Designing a minibinder for a RimJ/RimL family acetyltransferase

How does a small helical protein grip a surface made largely of loops and short stretches of strand? That is the problem posed by this site on a RimJ/RimL family protein N-acetyltransferase from Bacteroidota. Proline and leucine offer nonpolar surface, but they lie among charged side chains, amides and backbone groups that need hydrogen-bond partners once water is displaced.

The target, possibly one domain of a longer protein: MNPPKRLVYLKPSKEDFDRFYEIHSDPETNLFNPNGAMNEAKAEQSYATLLDHWDKYSFGTWCISEKANPAYVIGFGGLDHRPYGTELKLNLGYRFDKKFWGKGYATELANHVIDHGFSELGKKEIFAIVRPNHLASIKVLEKCNMKLIDELNDVPNKKNSLIYQIHKAAYIIEKQ

The starting binder, 73 residues long: SQAAMNELRRLIAKSDDADAFLAALKKTDAYQALLAEYIRKNGGNEASFIEFLRFYYDWYKLNYGDDGEDRFQ

Backbone model:
Amino acid sequence: MNPPKRLVYLKPSKEDFDRFYEIHSDPETNLFNPNGAMNEAKAEQSYATLLDHWDKYSFGTWCISEKANPAYVIGFGGLDHRPYGTELKLNLGYRFDKKFWGKGYATELANHVIDHGFSELGKKEIFAIVRPNHLASIKVLEKCNMKLIDELNDVPNKKNSLIYQIHKAAYIIEKQ
Amino acid sequence: SQAAMNELRRLIAKSDDADAFLAALKKTDAYQALLAEYIRKNGGNEASFIEFLRFYYDWYKLNYGDDGEDRFQ
């Protein structure tokens, strides 16, 4: 029996930028980002790219709120196309306001997004890339049955990032 | 290879735009190594690789800026 659904997912709009900036500019929320939190100019550019992805592909990064408080965005997460070295891969990513950590929301989001990508978008595989010291994020990926498949030296002078993957075929078999 | 990717990123940091970046990269052994790797992993041809490189340049500048600012995930 699955737990009750606690999150709602809304297509982002220009009005959601302030929460995007607040979350992505917070140093604590970006602790595992070697280059720290975004300044406003970087956040504006990043958010424009997030909106452009929706315009181009009709999927992307959702605004996330609690079902009990749908007007208040608590995080951003979804699927987007990203370079993994010389390959574009369908990437699972998320960032939640620190006030909402420890509630299992990242796992709930990741499971929702994986199901959406395979069942509704017809995608064949989904990837995630995570810093090796971000243990909480690694646990989320493992709880979603993603498997460690490779490493990428994408952060200069730091340990390699870990690449996780889940295939649609494995997902369908596991659901049976 | 990692050496080729390091050279690519170094040239992005030194370049004022994608055209300058591409011109500089094409003069290096890294270009042919990355092209071969791109085709092996993705299919396509040199034209599609150049299109990928323009996308990568814009993406890298946005996410890493002049300082190599980081992926958050």

All structures and binding outcomes here are computed predictions, and none comes from an assay. Each round mutates the template, meaning the best design so far, and is judged against it.

Round 1. Would K41->D + F55->N hurt the binder's hold on the target? Prediction: yes, it should hurt. In the template, K41 of binder helix 3 lies against target E87, while F55 of helix 4 covers target P83 and L88. The mutant cannot be placed reliably on the target. An acid beside a glutamate and a polar amide on a nonpolar patch are both plausible causes, and this round cannot separate them.

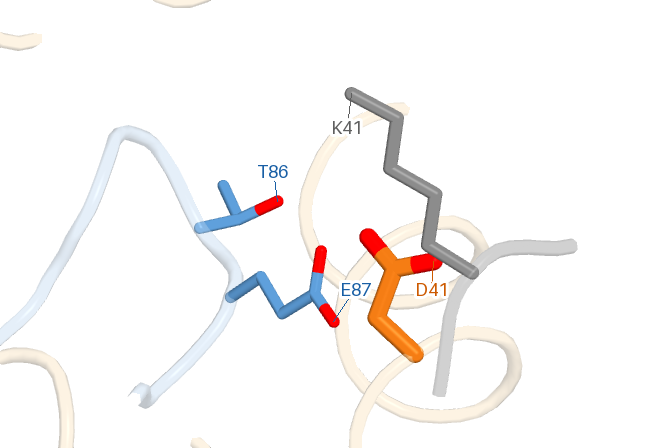
K41->D near target T86 and E87, with the old side chain in gray, the new one in orange and target residues in blue. Throughout, dashed lines are the polar contacts of just the one model drawn; a bond that most other predictions lack is treated as absent in the text.

Round 2. Does D67->E + E69->D improve binding over the template? Prediction: no, binding is on a par. In the binder's tail loop, D67 grazes target N35 and E69 rests against it. Neither replacement keeps a steady contact, which suggests that these touches contribute little. The template stays.

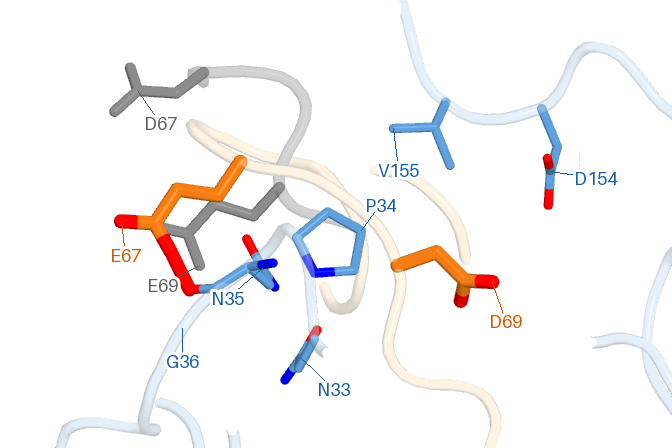
D67->E + E69->D near target P34, N35 and D154, with the old binder overlaid on the new pose.

Round 3. Would the binder bind better or worse after D70->S? Prediction: better. The binder's D70, also in the tail, leans on target N33, whereas the serine finds no lasting partner. The contacts do not explain the gain, though shedding a charge from an acidic tail might help. S70 enters the template.

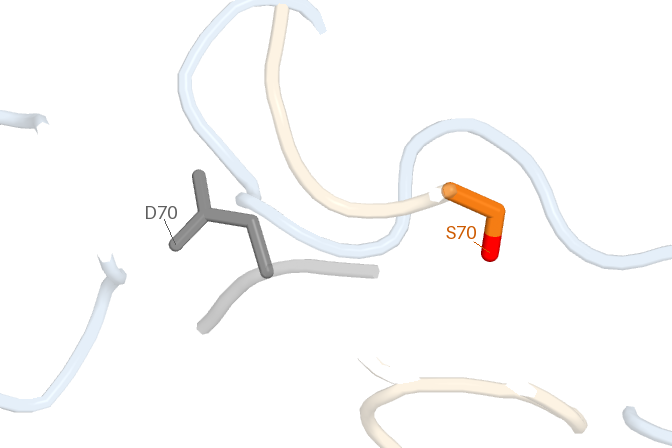
D70->S, with the old binder overlaid on the new pose and no target residue near enough to draw.

Round 4. What is the verdict on N42->K? Prediction: strongly unfavourable, with much weaker binding. N42, in binder helix 3, hydrogen-bonds to the backbone of target T86 and touches E87. With lysine, no dependable binding arrangement emerges. A positive charge near E87 may look attractive, but the long chain probably cannot reproduce the short amide's backbone bond.

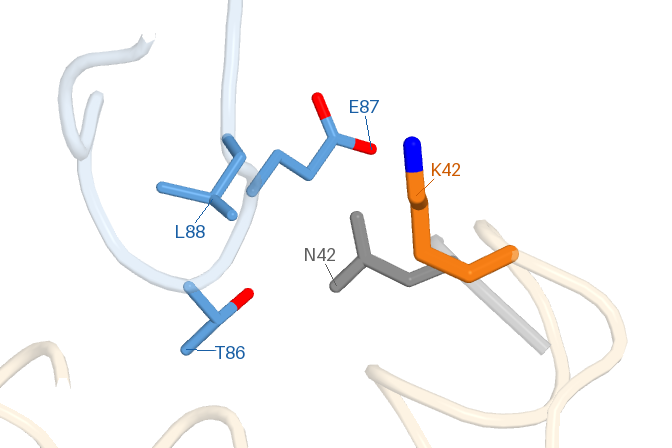
N42->K beside target T86, E87 and L88.

Round 5. Would E37->Q + F72->I weaken binding? Prediction: yes, it is expected to. The binder's E37, in helix 3, only brushes target T86, and F72 in the tail lies against target P156. The mutant's position on the target is uncertain. Losing an aromatic ring against proline could matter, as could neutralising the acid, and neither is tested alone.

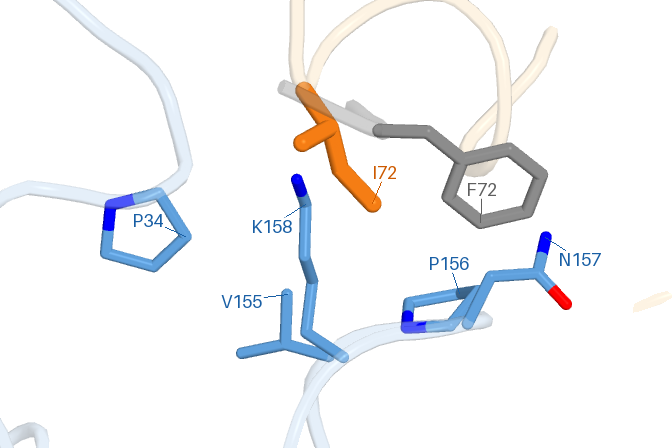
F72->I near target P34, V155 and P156.

Round 6. Does L34->T + L62->Y bind better than the template? Prediction: no, binding declines sharply. L34 in binder helix 3 scarcely reaches target T86, but L62 in helix 4 nestles against K42, Q45 and S46 of a target helix. The mutant has no trustworthy placement. Tyrosine may be too bulky for that seat, although threonine, a poorer helix former than leucine, could also unsettle helix 3.

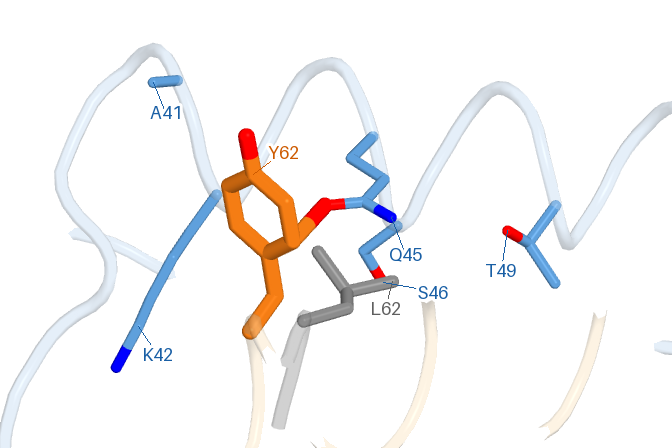
L62->Y facing target K42, Q45, S46 and T49.

Round 7. Is binding better or worse after K41->W + L62->F? Prediction: much worse. The binder's K41 lightly touches target T86 and E87 in this template, and L62 sits against target K42, Q45 and S46. With both rings present, the complex is no longer well defined. Aromatics at binder position 62 have now accompanied two large losses, hinting at crowding, but each comes with a second mutation.

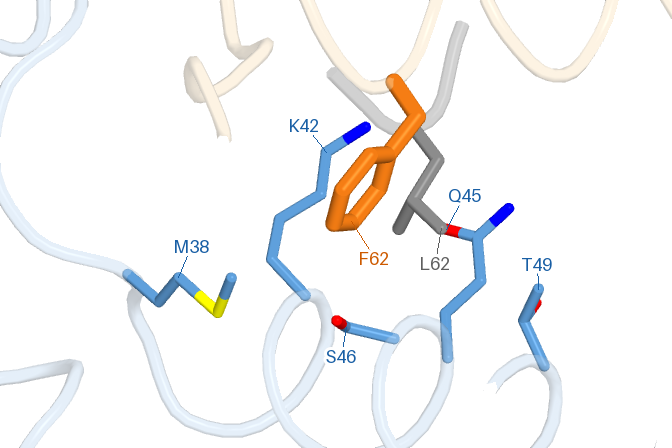
L62->F facing target K42, Q45, S46 and T49.

Round 8. How should we judge F55->I + L62->P? Prediction: neutral, with binding about unchanged. The binder's I55 keeps the phenylalanine's contact with target L88 but loses P83, while P62 retains the leucine's neighbours, target K42, Q45 and S46. Binder E37 also settles against target T86, and binder E51 gains a salt bridge to target K56. Proline is probably tolerated because it is compact and falls at the end of helix 4, though the new contacts could mask a cost. The template stays.

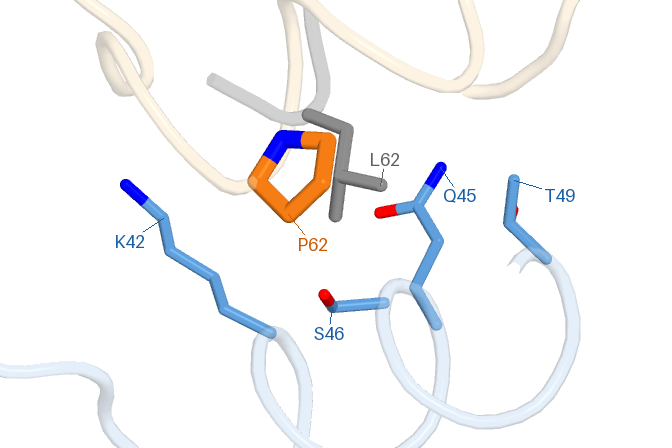
L62->P facing target K42, Q45, S46 and T49.

Round 9. Would K41->D on its own hurt binding? Prediction: yes, it should. The binder's lysine makes only glancing contact with target T86 and E87, yet aspartate leaves the binder without a reliable placement. This time the mutation is isolated. Repulsion from E87 is a reasonable inference, since charges act on each other without close packing.

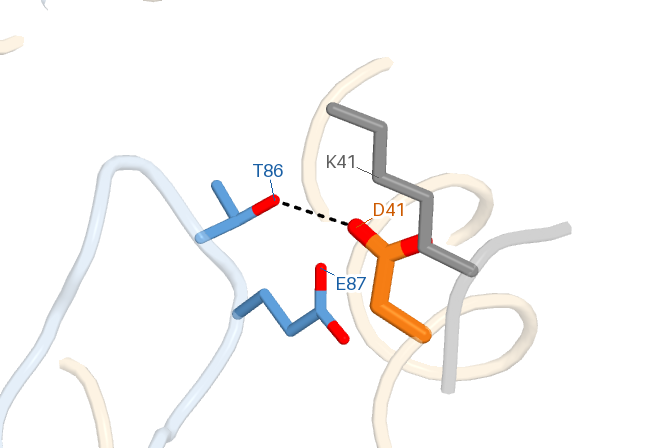
K41->D beside target T86 and E87.

Round 10. Does F55->Q improve on the template's binding? Prediction: no, binding falls steeply. The binder's phenylalanine covers target P83 and L88, and with glutamine no convincing complex forms in the model. Recall that asparagine here accompanies a loss, while isoleucine appears in a neutral pair. Together these suggest that the position needs nonpolar surface, though not necessarily a ring.

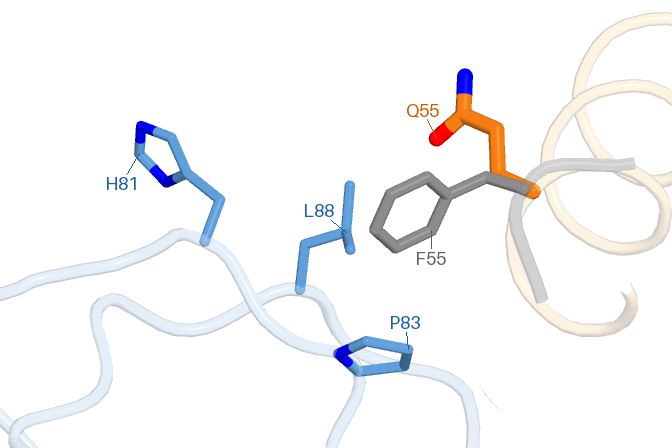
F55->Q near target H81, P83 and L88.

Round 11. Should we expect better or worse binding from R9->Y + F52->W? Prediction: better. In binder helix 1, R9 bonds to the backbone of target N153 and touches D154, whereas Y9 lies along N153, D154 and P156. In helix 4, W52 extends the phenylalanine's coverage of target P83 and T86 to E87 and L88. Binder N6 gains a hydrogen bond to target N153, and binder Y60 one to the D154 backbone, while binder Q2 loses its bond to the N153 backbone. Broad rings seem to suit both surfaces, though this round cannot divide the credit. Both mutations join the template.

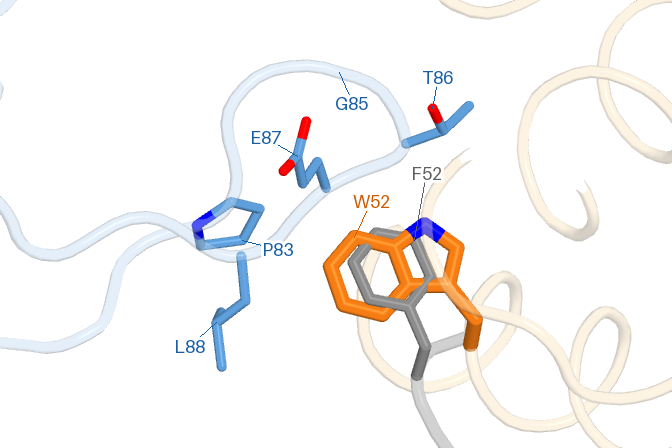
F52->W beside target P83, T86, E87 and L88.

Round 12. What is the verdict on M5->S + W59->I? Prediction: very unfavourable, with far weaker binding. M5 of binder helix 1 rests on target G85, and W59 of helix 4 spreads over target R82 and P83. The mutant's placement becomes doubtful. Both replacements are smaller, so lost packing is a likely cause, but either could be responsible.

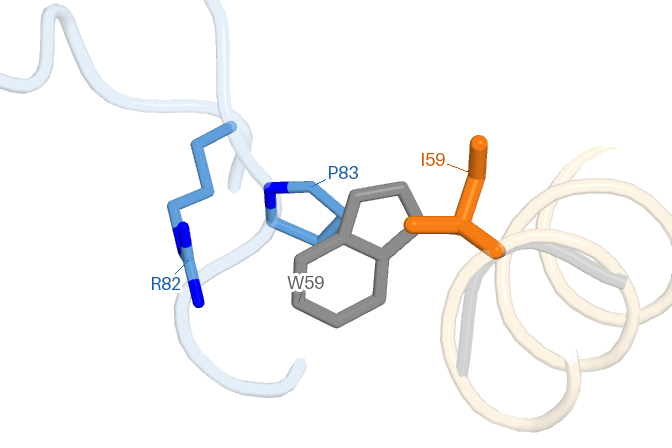
W59->I near target R82 and P83, with the variant overlaid on the earlier design's pose.

Round 13. Would the reversal W52->F loosen the binder's grip? Prediction: yes, binding should weaken. The binder's phenylalanine still meets target P83, T86 and L88, but loses E87. Binder Q2 regains its bond to the target N153 backbone and binder F72 touches target I129, while binder N6 loses its bond to N153. Because Y9 remains, this comparison shows that tryptophan contributes in its own right, probably through its broader face.

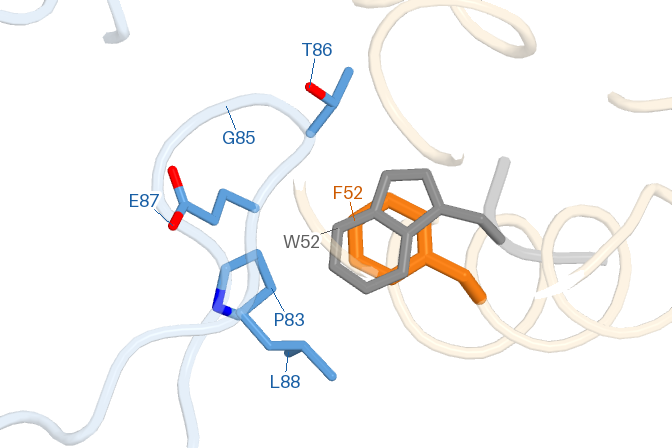
W52->F beside target P83, T86, E87 and L88.

Round 14. Compared with the template, does E37->P improve binding? Prediction: no, binding declines. The binder's glutamate skims target T86, and proline makes no persistent contact. Binder Y56 newly meets target G85 and binder Y60 lies against target D154, without offsetting the loss. Proline lacks a backbone NH and, placed within helix 3, may distort the segment that presents K41 and N42 to the target.

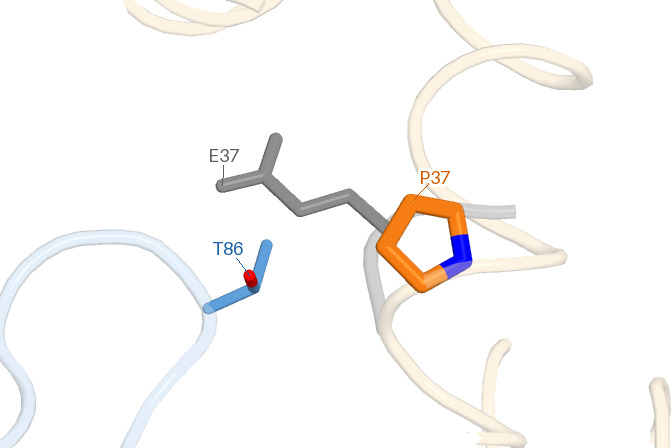
E37->P near target T86.

Round 15. Would binding be better or worse after G68->F? Prediction: neither, it should be similar. The binder's tail glycine has no steady partner, while phenylalanine reaches target P156 and the binder shifts position. Binder Q2 gains a backbone hydrogen bond with target N153, binder M5 touches that same residue and binder Y38 meets target T86, but binder Y64 leaves target D154. The gains and losses appear to balance, and the template stays.

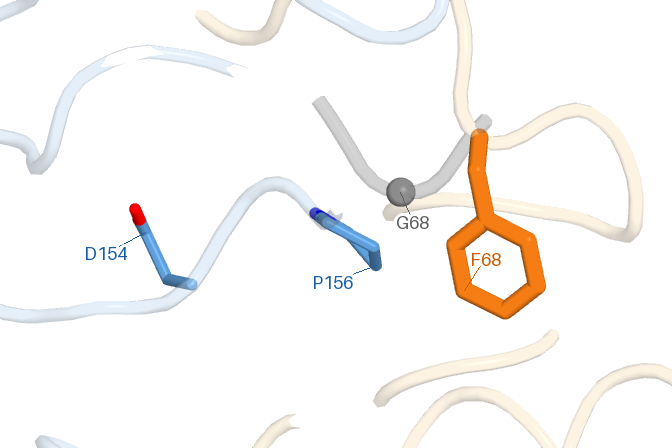
G68->F near target D154 and P156.

Round 16. How does K41->Y + S70->Y fare? Prediction: very unfavourably, with much weaker binding. The binder's K41 lies against target E87, and S70 just grazes target P34 and N35. With two tyrosines, the model settles on no reliable arrangement. Every replacement of K41 has accompanied a loss, consistent with a useful positive charge there, but added bulk in the tail could also be responsible.

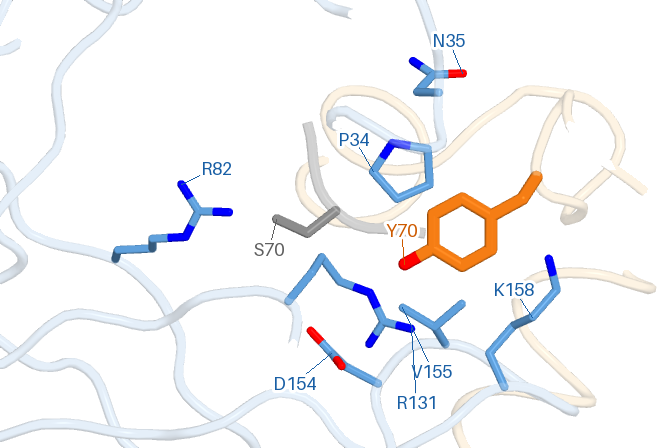
S70->Y near target P34, N35, R82 and D154, with the variant overlaid on the earlier design's pose.

Round 17. Would E37->D + G65->Q hurt binding? Prediction: no, it should help greatly. Where the binder's E37 hardly meets target T86, the shorter D37 forms a hydrogen bond to it. In the loop after helix 4, G65 bonds through its backbone to target N35, whereas Q65 makes a backbone-to-backbone hydrogen bond with target P34 and lies against N35. The binder shifts, bringing its Y38 onto target T86 and giving its Y64 a backbone hydrogen bond with target K42. A better-placed acid and a less flexible loop may both help, but neither mutation is isolated. Both are kept.

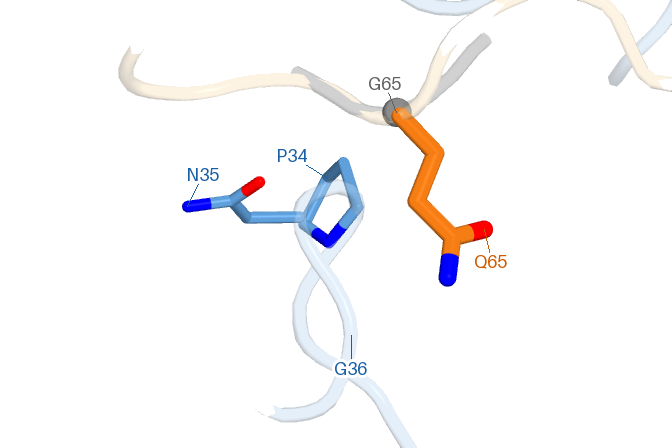
G65->Q beside target P34, N35 and G36.

The best design overall carries R9->Y + E37->D + F52->W + G65->Q + D70->S. It is predicted to bind far better than the starting binder, with a confidently modelled interface.

Its sequence: SQAAMNELYRLIAKSDDADAFLAALKKTDAYQALLADYIRKNGGNEASFIEWLRFYYDWYKLNYQDDGESRFQ

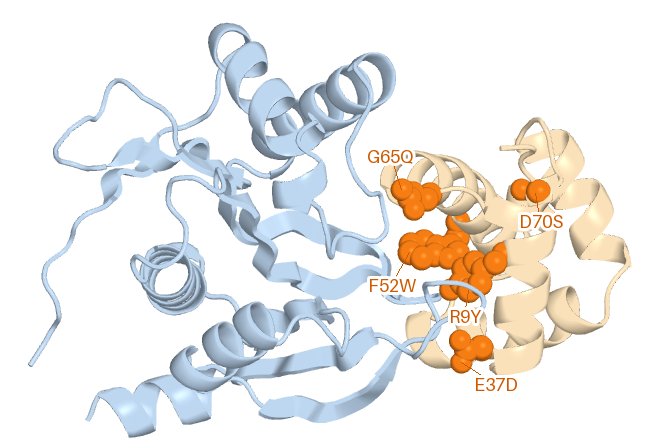
The final complex, with the target in pale blue, the binder in pale orange and side chains that differ from the start as orange spheres.

So what does this target want from a binder? The predictions favor a nonpolar face on helix 4, where binder W52, F55, Y56 and W59 gather around target P83, with W52 and F55 also covering L88. Tryptophan is preferred to phenylalanine at binder position 52, and position 55 should stay hydrophobic. At binder position 62, a compact side chain such as leucine suits target K42, Q45 and S46.

Around that core, they favor well-placed polar groups. Binder D37 and N42 hydrogen-bond to target T86, and binder K41 sits beside target E87. Binder Q2, N6 and Y9 engage target N153, binder Y60 and Y64 bond to target D154, and binder Q65 meets target P34 and N35. The support for Y9, D37 and Q65 comes only from paired mutations. In the tail, serine is preferred to aspartate at position 70, for reasons the contacts leave open.

On the binder, the predictions argue against aspartate at 41, lysine at 42, a polar amide at 55 and proline at 37. More tentatively, since the evidence comes from pairs, they discourage aromatic rings at 41 or 62 and smaller side chains at 5 and 59.